User: The target is the HTH arsR-type domain-containing protein: MDMNYNKYDEDAEMLKALAHPVRLCIVNGLLGKGTCNVSFMQNCLGMPQSTVSQHLQKLRVAGIVKGERTGTEITYSVCNPKVEKILEILNT

The starting antibody Fv, numbered sequentially along each chain: VH: EVQLVQSGAEVKKPGASVKVSCKASGYSITYHLLHWVRQAPGQGLEWIGYINLYYGQTTYRRKFQGRVTMTADTSTSTVYMELSSLRSEDTAVYYCARFINYFVPKSDDYWGQGTLVTVSS VL: DVQVTQSPSSLSASVGDRVTITCRSSQSNVPYGGSDLFSWYLHKPGKAPQLLIYEASKRASGVPDRFSGSGSGTDFTLTISSLQPEDFATYYCQQNYDNPLTFGQGTKVEIK

Co-folded model of the target and the binder:
């Protein structure tokens, strides 16, 4: 029997990356703000820059956010269409 | 309903310390920043800093660094702000506040009633 | 640090007047398209500050329609379209996008 589990690999990695309260908060904030740099998120969330960057990296590797360099800053935005729908469900 | 209730007024001498409490109800203090703001007589509002209990992070305005300490007791849902080496210019009403968080849905702004600290010789 | 300069420092007005208060921030917090984290507070003696406007233009819960905020980048305005007796207070703007969070110096609105 050929059970095609592999079709869920991307969704499973996305869900694993979202399975953290801080990363859900970051994703919700980015969906509402459009784009943010690390300093902005650090100040809004009240946590160290290195901690914000670590969470952003996990989200980026999972294809949830992308970073773009503008001058000396990197700004982040959500780049996964399913994530908005997931957050809408979670926020009910 | 979210409520922030602060300890009562205090009179202190220069050089002493004061510890103001802020008891929260209606939410978990672990998941929200709690800020402290003061207003000296005839002056505007001045931000002191905040505590993030989830990460154990405190951030203080530079002029208070070394004199202010924020701690909490999660079992009583209470945050404390201690200010040491008091001077007359530290006479103010001290507020705790949970500011609106733009990264969290349905977030609102909540303030304690204020605590008058008087520093007099 | 982000400096916030508020103007005027005081004004006298009558009930029904339109009141405008301005703030200027020394730097913008939204270089890349997000919202301005700029707030307006009302403060009366013996009471805690009350949030009126957040994100430059959004009214906080329970705030009457006569209060509106506008502006972006470095220049922000609070407008009270028709001043009411309960609106005589001191108003503060606040930037909350970079630590230390800073307030304007305040604008005392007094009855003429």
């Amino acid at each position: 029997m050929d059970m095609n589990y592999n079709k869920y690999d991307e969704d499973a990695e996305m869900l694993k990356a979202l399975a953290h309260p801080v990363r859900l908060c970051i994703v919700n904030g980015l969906l509402g703000k459009g784009t943010c740099n690390v300093s902005f998120m650090q100040n809004c969330l009240g946590m160290p820059q290195s901690t914000v960057s670590q969470h952003l990296q996990k989200l980026r590797v999972a294809g949830i956010v992308k970073g773009e360099r503008t001058g000396t800053e990197i700004t982040y935005s959500v780049c996964n269409p399913k994530v908005e729908k997931i957050l809408e469900i979670l926020n009910t | 309903e979210v409520q922030l209730v602060q300890s009562g007024a205090e009179v202190k001498k220069p050089g002493a310390s004061v510890k103001v409490s802020c008891k929260a109800s209606g939410y978990s203090i672990t998941y929200h920043l709690l800020h402290w703001v003061r207003q000296a007589p005839g002056q505007g509002l001045e931000w002191i800093g905040y505590i993030n209990l989830y990460y154990g992070q405190t951030t203080y305005r530079r002029k208070f660094q070394g004199r202010v300490t924020m701690t909490a007791d999660t079992s009583t849902s209470t945050v404390y702000m201690e200010l040491s080496s008091l001077r007359s210019e530290d006479t103010a009403v001290y507020y705790c506040a949970r500011f609106i968080n733009y990264f969290v849905p349905k977030s609102d702004d909540y303030w304690g009633q204020g605590t008058l600290v008087t520093v007099s010789s | 640090d982000v400096q916030v300069t508020q103007s005027p420092s005081s004004l006298s007005a009558s009930v029904g007047d339109r009141v405008t208060i301005t703030c200027r921030s020394s730097q913008s917090n939204v270089p890349y398209g997000g919202s301005d984290l700029f707030s307006w507070y009302l403060h009366k003696p013996g009471k805690a500050p009350q949030l009126l406007i957040y994100e430059a233009s959004k009214r906080a819960s329970g705030v009457p329609d006569r209060f509106s905020g506008s502006g972006s980048g470095t220049d922000f305005t609070l407008t009270i379209s028709s001043l009411q007796p309960e609106d005589f207070a001191t108003y503060y703007c606040q930037q909350n996008y970079d630590n230390p969070l800073t307030f304007g110096q305040g604008t005392k609105v007094e009855i003429k």

Expert: The structures and outcomes here are all predictions, with no measured affinities behind them.

User: With H: and L: marking the binder's heavy and light chains, the first round is Y to H at position H:102. Can it be regarded as beneficial for engaging the target?

Expert: Yes, it is predicted to be beneficial, and this design becomes the baseline for the next replacement. The starting antibody has no reliable placement on the target, whereas this one docks with the backbone of H:H102 hydrogen bonded to target K33. Tyrosine has the same backbone, so that bond alone does not explain the gain.

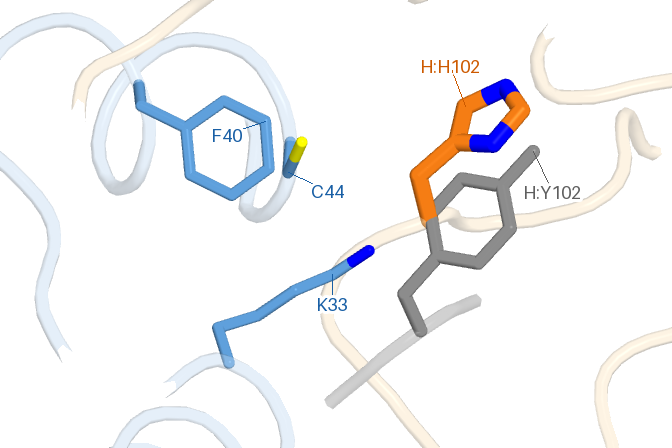
Y to H at position H:102, with the old side chain gray, the new one orange, and target K33, F40 and C44 blue. Throughout, dashed lines are the polar contacts of just the one model drawn; a bond that most other predictions lack is treated as absent in the text.

User: How is the thermodynamic favourability of binding affected by Y to E at position H:55 with F to T at position H:103?

Expert: Predicted favourability goes down sharply, so the baseline stays. H:Y55 lies against target V22, M47 and T51 and hydrogen bonds to target H55. H:F103, in the third heavy-chain loop, nestles among target I26, G29, L30, C36, F40, M41, C44 and L45. The variant has no dependable pose, plausibly because a charge and a small polar group suit these largely nonpolar patches poorly.

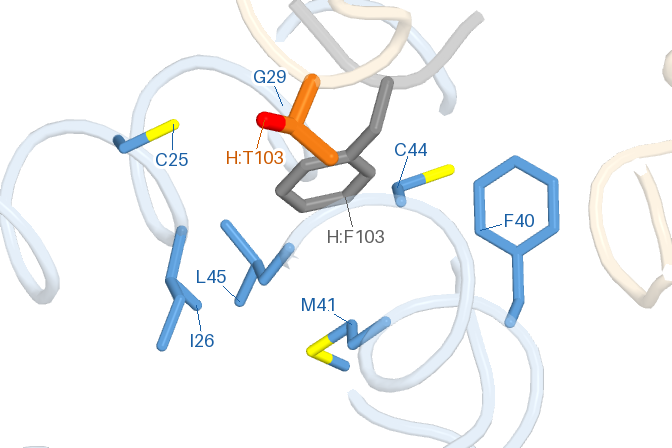
F to T at position H:103, among target I26, F40, M41, C44 and L45.

User: Identify the impact on binding strength of L to V at position H:33 with S to Q at position L:35.

Expert: Modelled binding strength decreases greatly, and the pair is dropped. H:L33 rests on target L45 and G46, while L:S35 only grazes target K33. Afterwards the antibody cannot be placed with confidence, which these modest contacts do not readily explain.

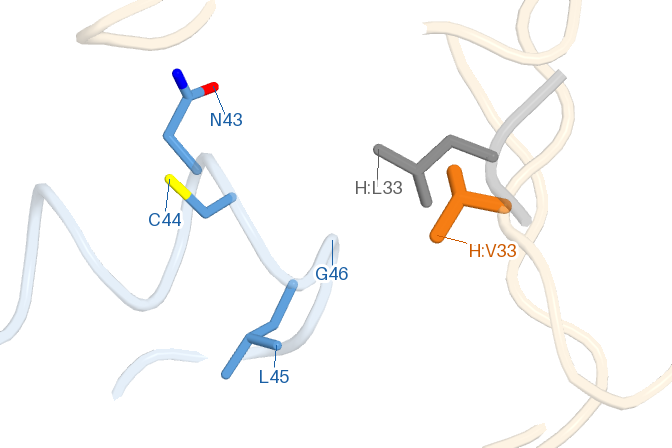
L to V at position H:33, beside target N43, C44, L45 and G46.

User: Is Y to F at position H:55 with Y to H at position L:32 beneficial for engagement?

Expert: Yes, the predicted benefit is large, and both enter the baseline. H:F55 keeps the packing against target V22, M47 and T51 while giving up the hydrogen bond to target H55. L:Y32 lies on target N37, E73 and T75; its histidine successor meets T70 and T75 and makes a backbone hydrogen bond to T35. H:L33 loses contact with target L45. A plain ring may suit the nonpolar patch better, but either replacement could supply the gain.

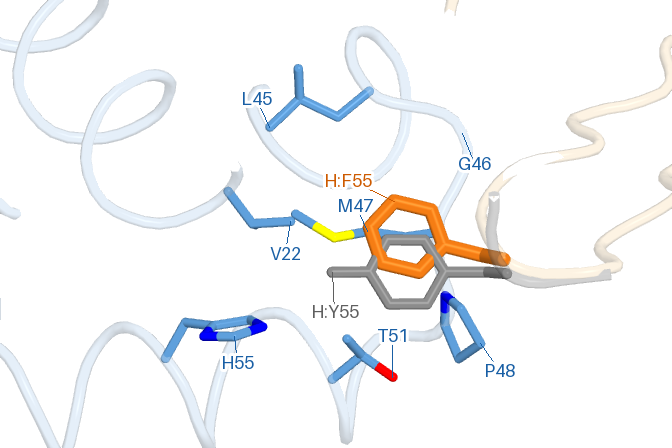
Y to F at position H:55, near target V22, M47, T51 and H55.

User: How does favourability respond to F to Y at position H:55 with Q to S at position H:57?

Expert: It is predicted to fall steeply, so neither is kept. The tyrosine leaves target V22, touches P48 and hydrogen bonds to T51. H:Q57 leans on target P48, but the shorter serine merely brushes G46. New contacts elsewhere, with target P21, C25 and L45, apparently do not compensate.

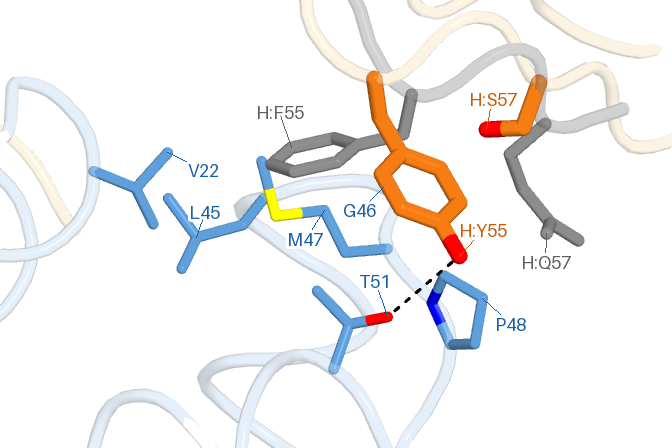
F to Y at position H:55 and Q to S at position H:57, with target V22, G46, M47, P48 and T51.

User: What is the impact on binding strength of N to V at position H:52 with F to I at position H:103?

Expert: Computed strength decreases greatly, and the baseline stands. No trustworthy pose remains. The valine side chain cannot reproduce the hydrogen bonds from H:N52 to the backbone of target L45 and G46, and isoleucine, though nonpolar, may not fill the pocket around the H:F103 ring. Either could be responsible.

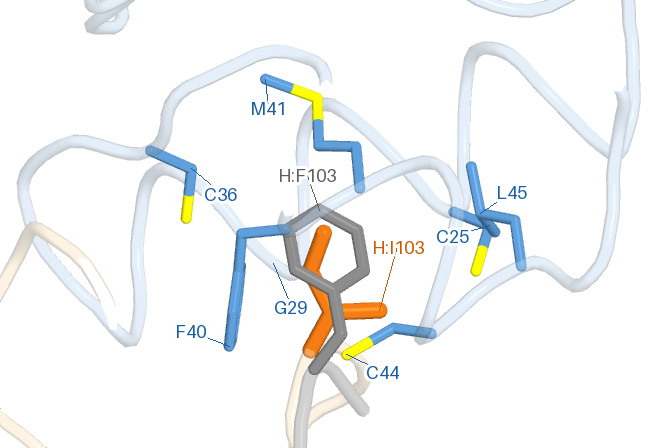
F to I at position H:103, among target G29, C36, F40, M41, C44 and L45.

User: Can F to Y at position H:55 with Y to H at position L:97 be considered beneficial?

Expert: No, it is predicted to be detrimental and is set aside. Either ring at H:55 meets target V22, M47 and T51, and either residue at L:97 makes a backbone hydrogen bond to target N43. H:L33 regains target L45. These contacts leave the decline unexplained.

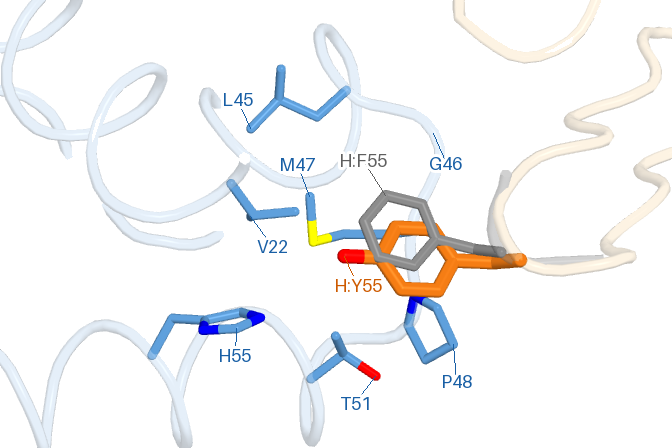
F to Y at position H:55, facing target V22, M47, T51 and H55.

User: What happens to favourability with Y to L at position H:50 and F to M at position H:55?

Expert: It goes far down in the prediction, and neither is carried forward. In the baseline, H:Y50 covers target G46 and H:F55 sits on target V22, M47 and T51; the variant finds no convincing placement. Both new side chains are hydrophobic, so the flat shape of one or both rings may matter.

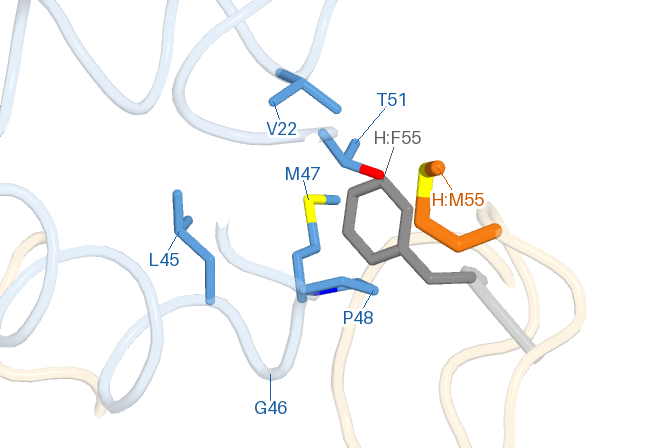
F to M at position H:55, near target V22, M47, P48 and T51.

User: Identify how binding strength changes with L to V at position H:33 and S to E at position L:35.

Expert: Predicted strength decreases, leaving the baseline unchanged. L:E35 turns a glancing contact with target K33 into a salt bridge. However, H:V33 only skims target L45 and G46, where leucine sits firmly against G46. The looser packing may outweigh the charge pairing.

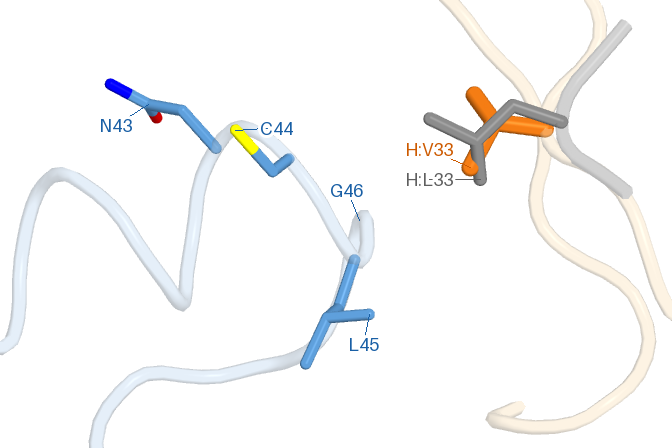
L to V at position H:33, alongside target N43 through G46.

User: Does Q to I at position H:57 with F to T at position H:103 benefit engagement?

Expert: No, it is computed to be highly detrimental and is discarded. H:Q57 normally touches target P48, and H:F103 fills the pocket lined by target I26, L30, F40 and M41. The variant's placement is uncertain, as with the earlier replacements of H:F103. That points toward the missing ring, although each case includes another change.

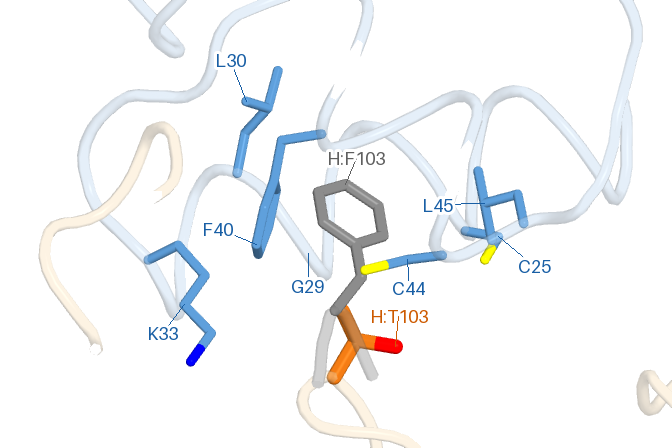
F to T at position H:103, laid onto the earlier design's pose, with target L30, F40, C44 and L45.

User: How is favourability affected by F to Y at position H:55 with H to I at position L:32?

Expert: Modelled favourability drops sharply, so the baseline holds. The tyrosine keeps the ring's packing and hydrogen bonds to target H55, and H:L33 regains target L45. L:I32 retains target T75 but loses T70 and the backbone bond to T35. Those losses, the added hydroxyl, or both may be costly.

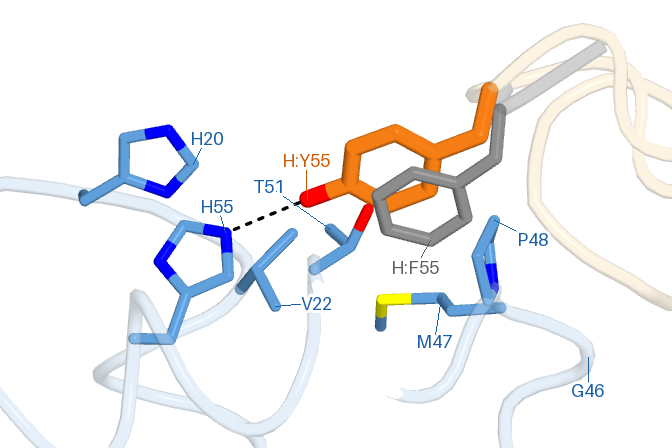
F to Y at position H:55, with target H20, V22, M47, T51 and H55.

User: What impact does L to V at position H:33 have on binding strength by itself?

Expert: Expected strength decreases greatly, and leucine stays. Firm contact with target G46 gives way to faint touches on L45 and G46, although H:F103 picks up target C25. Valine probably reaches this stretch poorly. The milder decline when L:E35 accompanies it suggests that the salt bridge to target K33 offsets some of the harm.

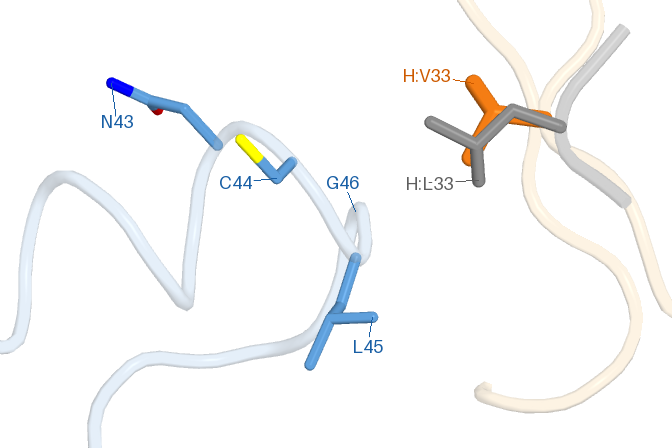
L to V at position H:33, opposite target C44, L45 and G46.

User: Can Q to H at position H:57 with D to H at position L:98 be regarded as beneficial?

Expert: No, the prediction is strongly detrimental, and both are dropped. H:H57 spreads from target P48 onto G46 and M47, while L:98 loses its faint contact with target N43. Other residues gain contacts with target N37 and F40, but H:Y54, H:F55 and H:N101 lose packing against target V22, T51 and C44 respectively. The interface may be shifting into a poorer fit.

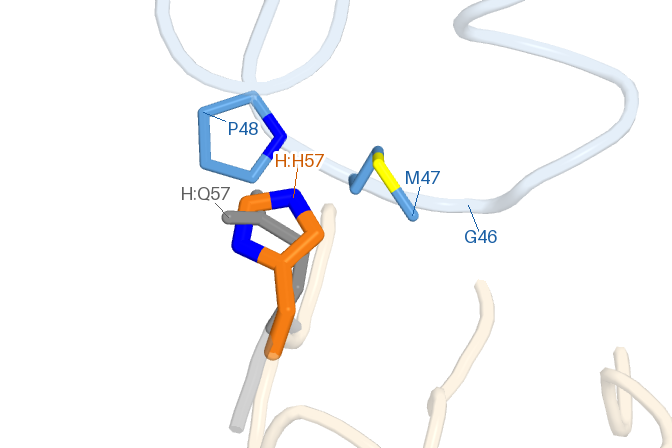
Q to H at position H:57, beside target G46, M47 and P48.

User: How does Q to Y at position H:57 alone affect favourability?

Expert: Computed favourability goes down steeply, so glutamine remains. Tyrosine covers target G46 and M47 as well as the P48 that glutamine touches. The contacts do not explain the loss, but they show that touching more of the target need not improve a design.

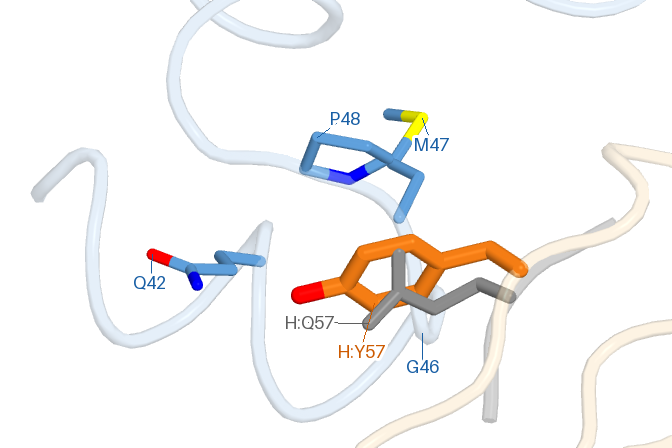
Q to Y at position H:57, near target Q42, G46, M47 and P48.

User: Identify the impact on binding strength of L to N at position H:33 with V to F at position L:30.

Expert: Predicted strength increases, and both join the baseline. H:N33 trades leucine's packing against target G46 for hydrogen bonds to the backbone of N43 and C44. An amide plausibly suits this helix end, where backbone groups often lack partners. L:F30 reaches target E73, whereas valine has no lasting contact. H:H102 also gains target F40, and H:N52 loses its bond to target G46. The two replacements' contributions cannot be separated.

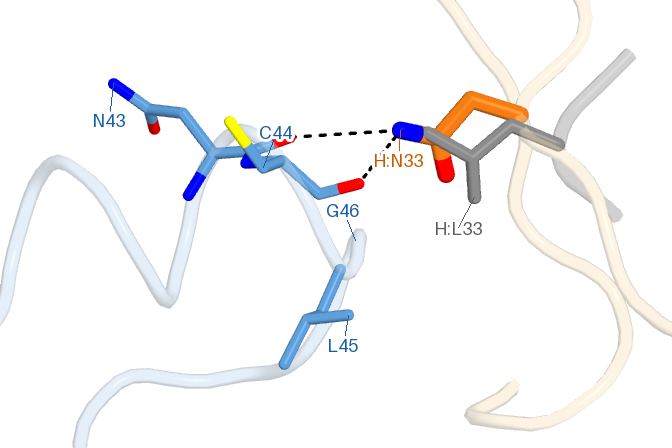
L to N at position H:33, with target N43, C44, L45 and G46.

User: Is N to Y at position H:52 with L to I at position L:37 beneficial for engagement?

Expert: No, it is predicted to be very detrimental and is not kept. H:N52 hydrogen bonds to the backbone of target L45 and lies against G46, while L:L37 touches target F40. The variant has no reliable docking. A bulky ring may crowd the target loop, though the reshaped side chain at L:37 could contribute.

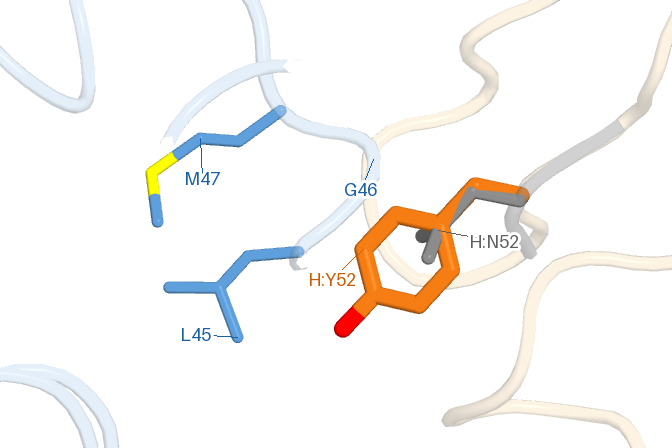
N to Y at position H:52, laid onto the earlier design's pose, with target L45, G46 and M47.

User: How is favourability affected by Q to Y at position H:57 with G to N at position L:33?

Expert: It goes down in the model, and the baseline stays. Tyrosine keeps target G46 and P48, adding M47 and a hydrogen bond to Q42. L:N33 meets target F40, where glycine just grazes K33 and T35. However, H:N33 loses its bond to target C44, and H:Y54 and H:F55 lose target V22 and T51 respectively. The new contacts may displace more useful ones.

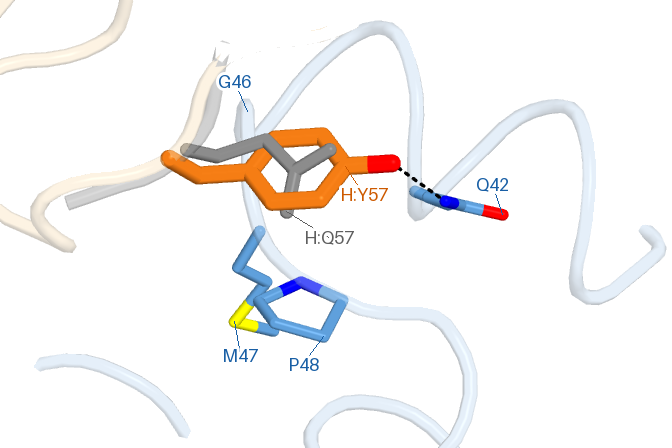
Q to Y at position H:57, facing target Q42, G46, M47 and P48.

User: What do F to Y at position H:55 and N to L at position L:96 do to binding strength?

Expert: Modelled strength decreases greatly, so neither is adopted. Both rings contact target V22, M47, P48 and T51, and neither residue at L:96 steadily touches the target. H:Y54 loses target V22, which hardly accounts for so large a fall.

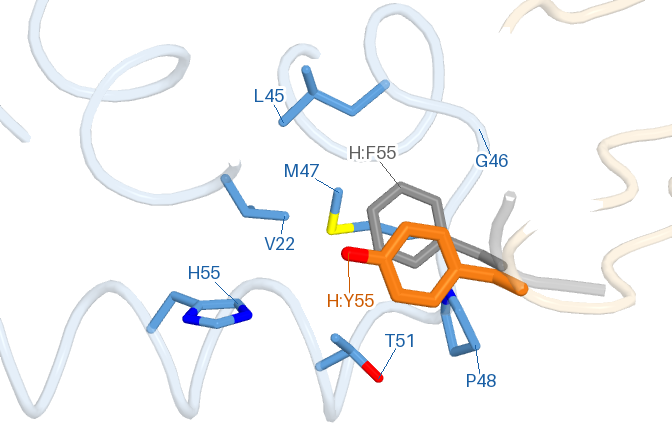
F to Y at position H:55, among target V22, M47, P48, T51 and H55.

User: Which design is best overall, and what does this target want from a binder?

Expert: The best, predicted to bind far better than the start, carries H:N33, H:F55, H:H102, L:F30 and L:H32: VH: EVQLVQSGAEVKKPGASVKVSCKASGYSITYHNLHWVRQAPGQGLEWIGYINLYFGQTTYRRKFQGRVTMTADTSTSTVYMELSSLRSEDTAVYYCARFINHFVPKSDDYWGQGTLVTVSS VL: DVQVTQSPSSLSASVGDRVTITCRSSQSNFPHGGSDLFSWYLHKPGKAPQLLIYEASKRASGVPDRFSGSGSGTDFTLTISSLQPEDFATYYCQQNYDNPLTFGQGTKVEIK

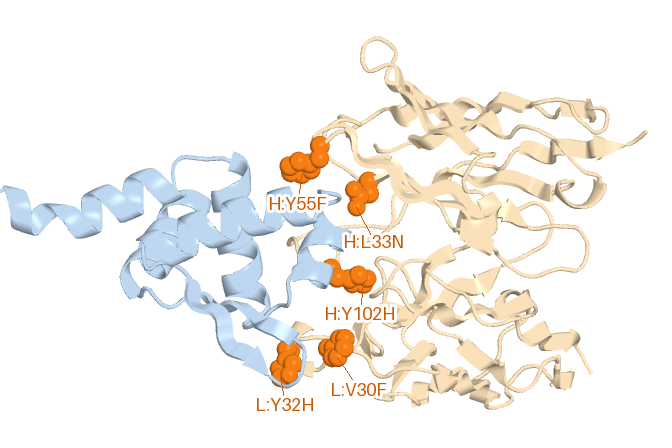
The whole final complex, with the target pale blue, the binder pale orange, and side chains that differ from the start as orange spheres.

The predictions favor phenylalanine at two anchors: H:103, in the pocket around target I26, L30, F40, M41 and L45, and H:55, on target V22, M47, P48 and T51. Every variant giving up either one fares worse, even with tyrosine at H:55, although these replacements always have a partner.

Along the backbone of target N43 to L45, they favor small hydrogen-bonding side chains, supplied by asparagines at H:33, H:52 and H:101. Nearby, H:Y50 covers target G46 and H:Y54 meets target V22. Histidine is preferred to tyrosine at H:102, beside target K33 and F40. In the light chain, L:F30, L:H32 and L:L37 rest on target E73, T70 and F40 respectively, while L:S35 hydrogen bonds to target K33 and L:E55 pairs with its charge.

The predictions argue most directly against valine at H:33 and tyrosine in place of glutamine at H:57. Paired replacements also caution against removing H:Y50 or H:N52, and against adding contacts that disturb the existing ring packing and backbone hydrogen bonds.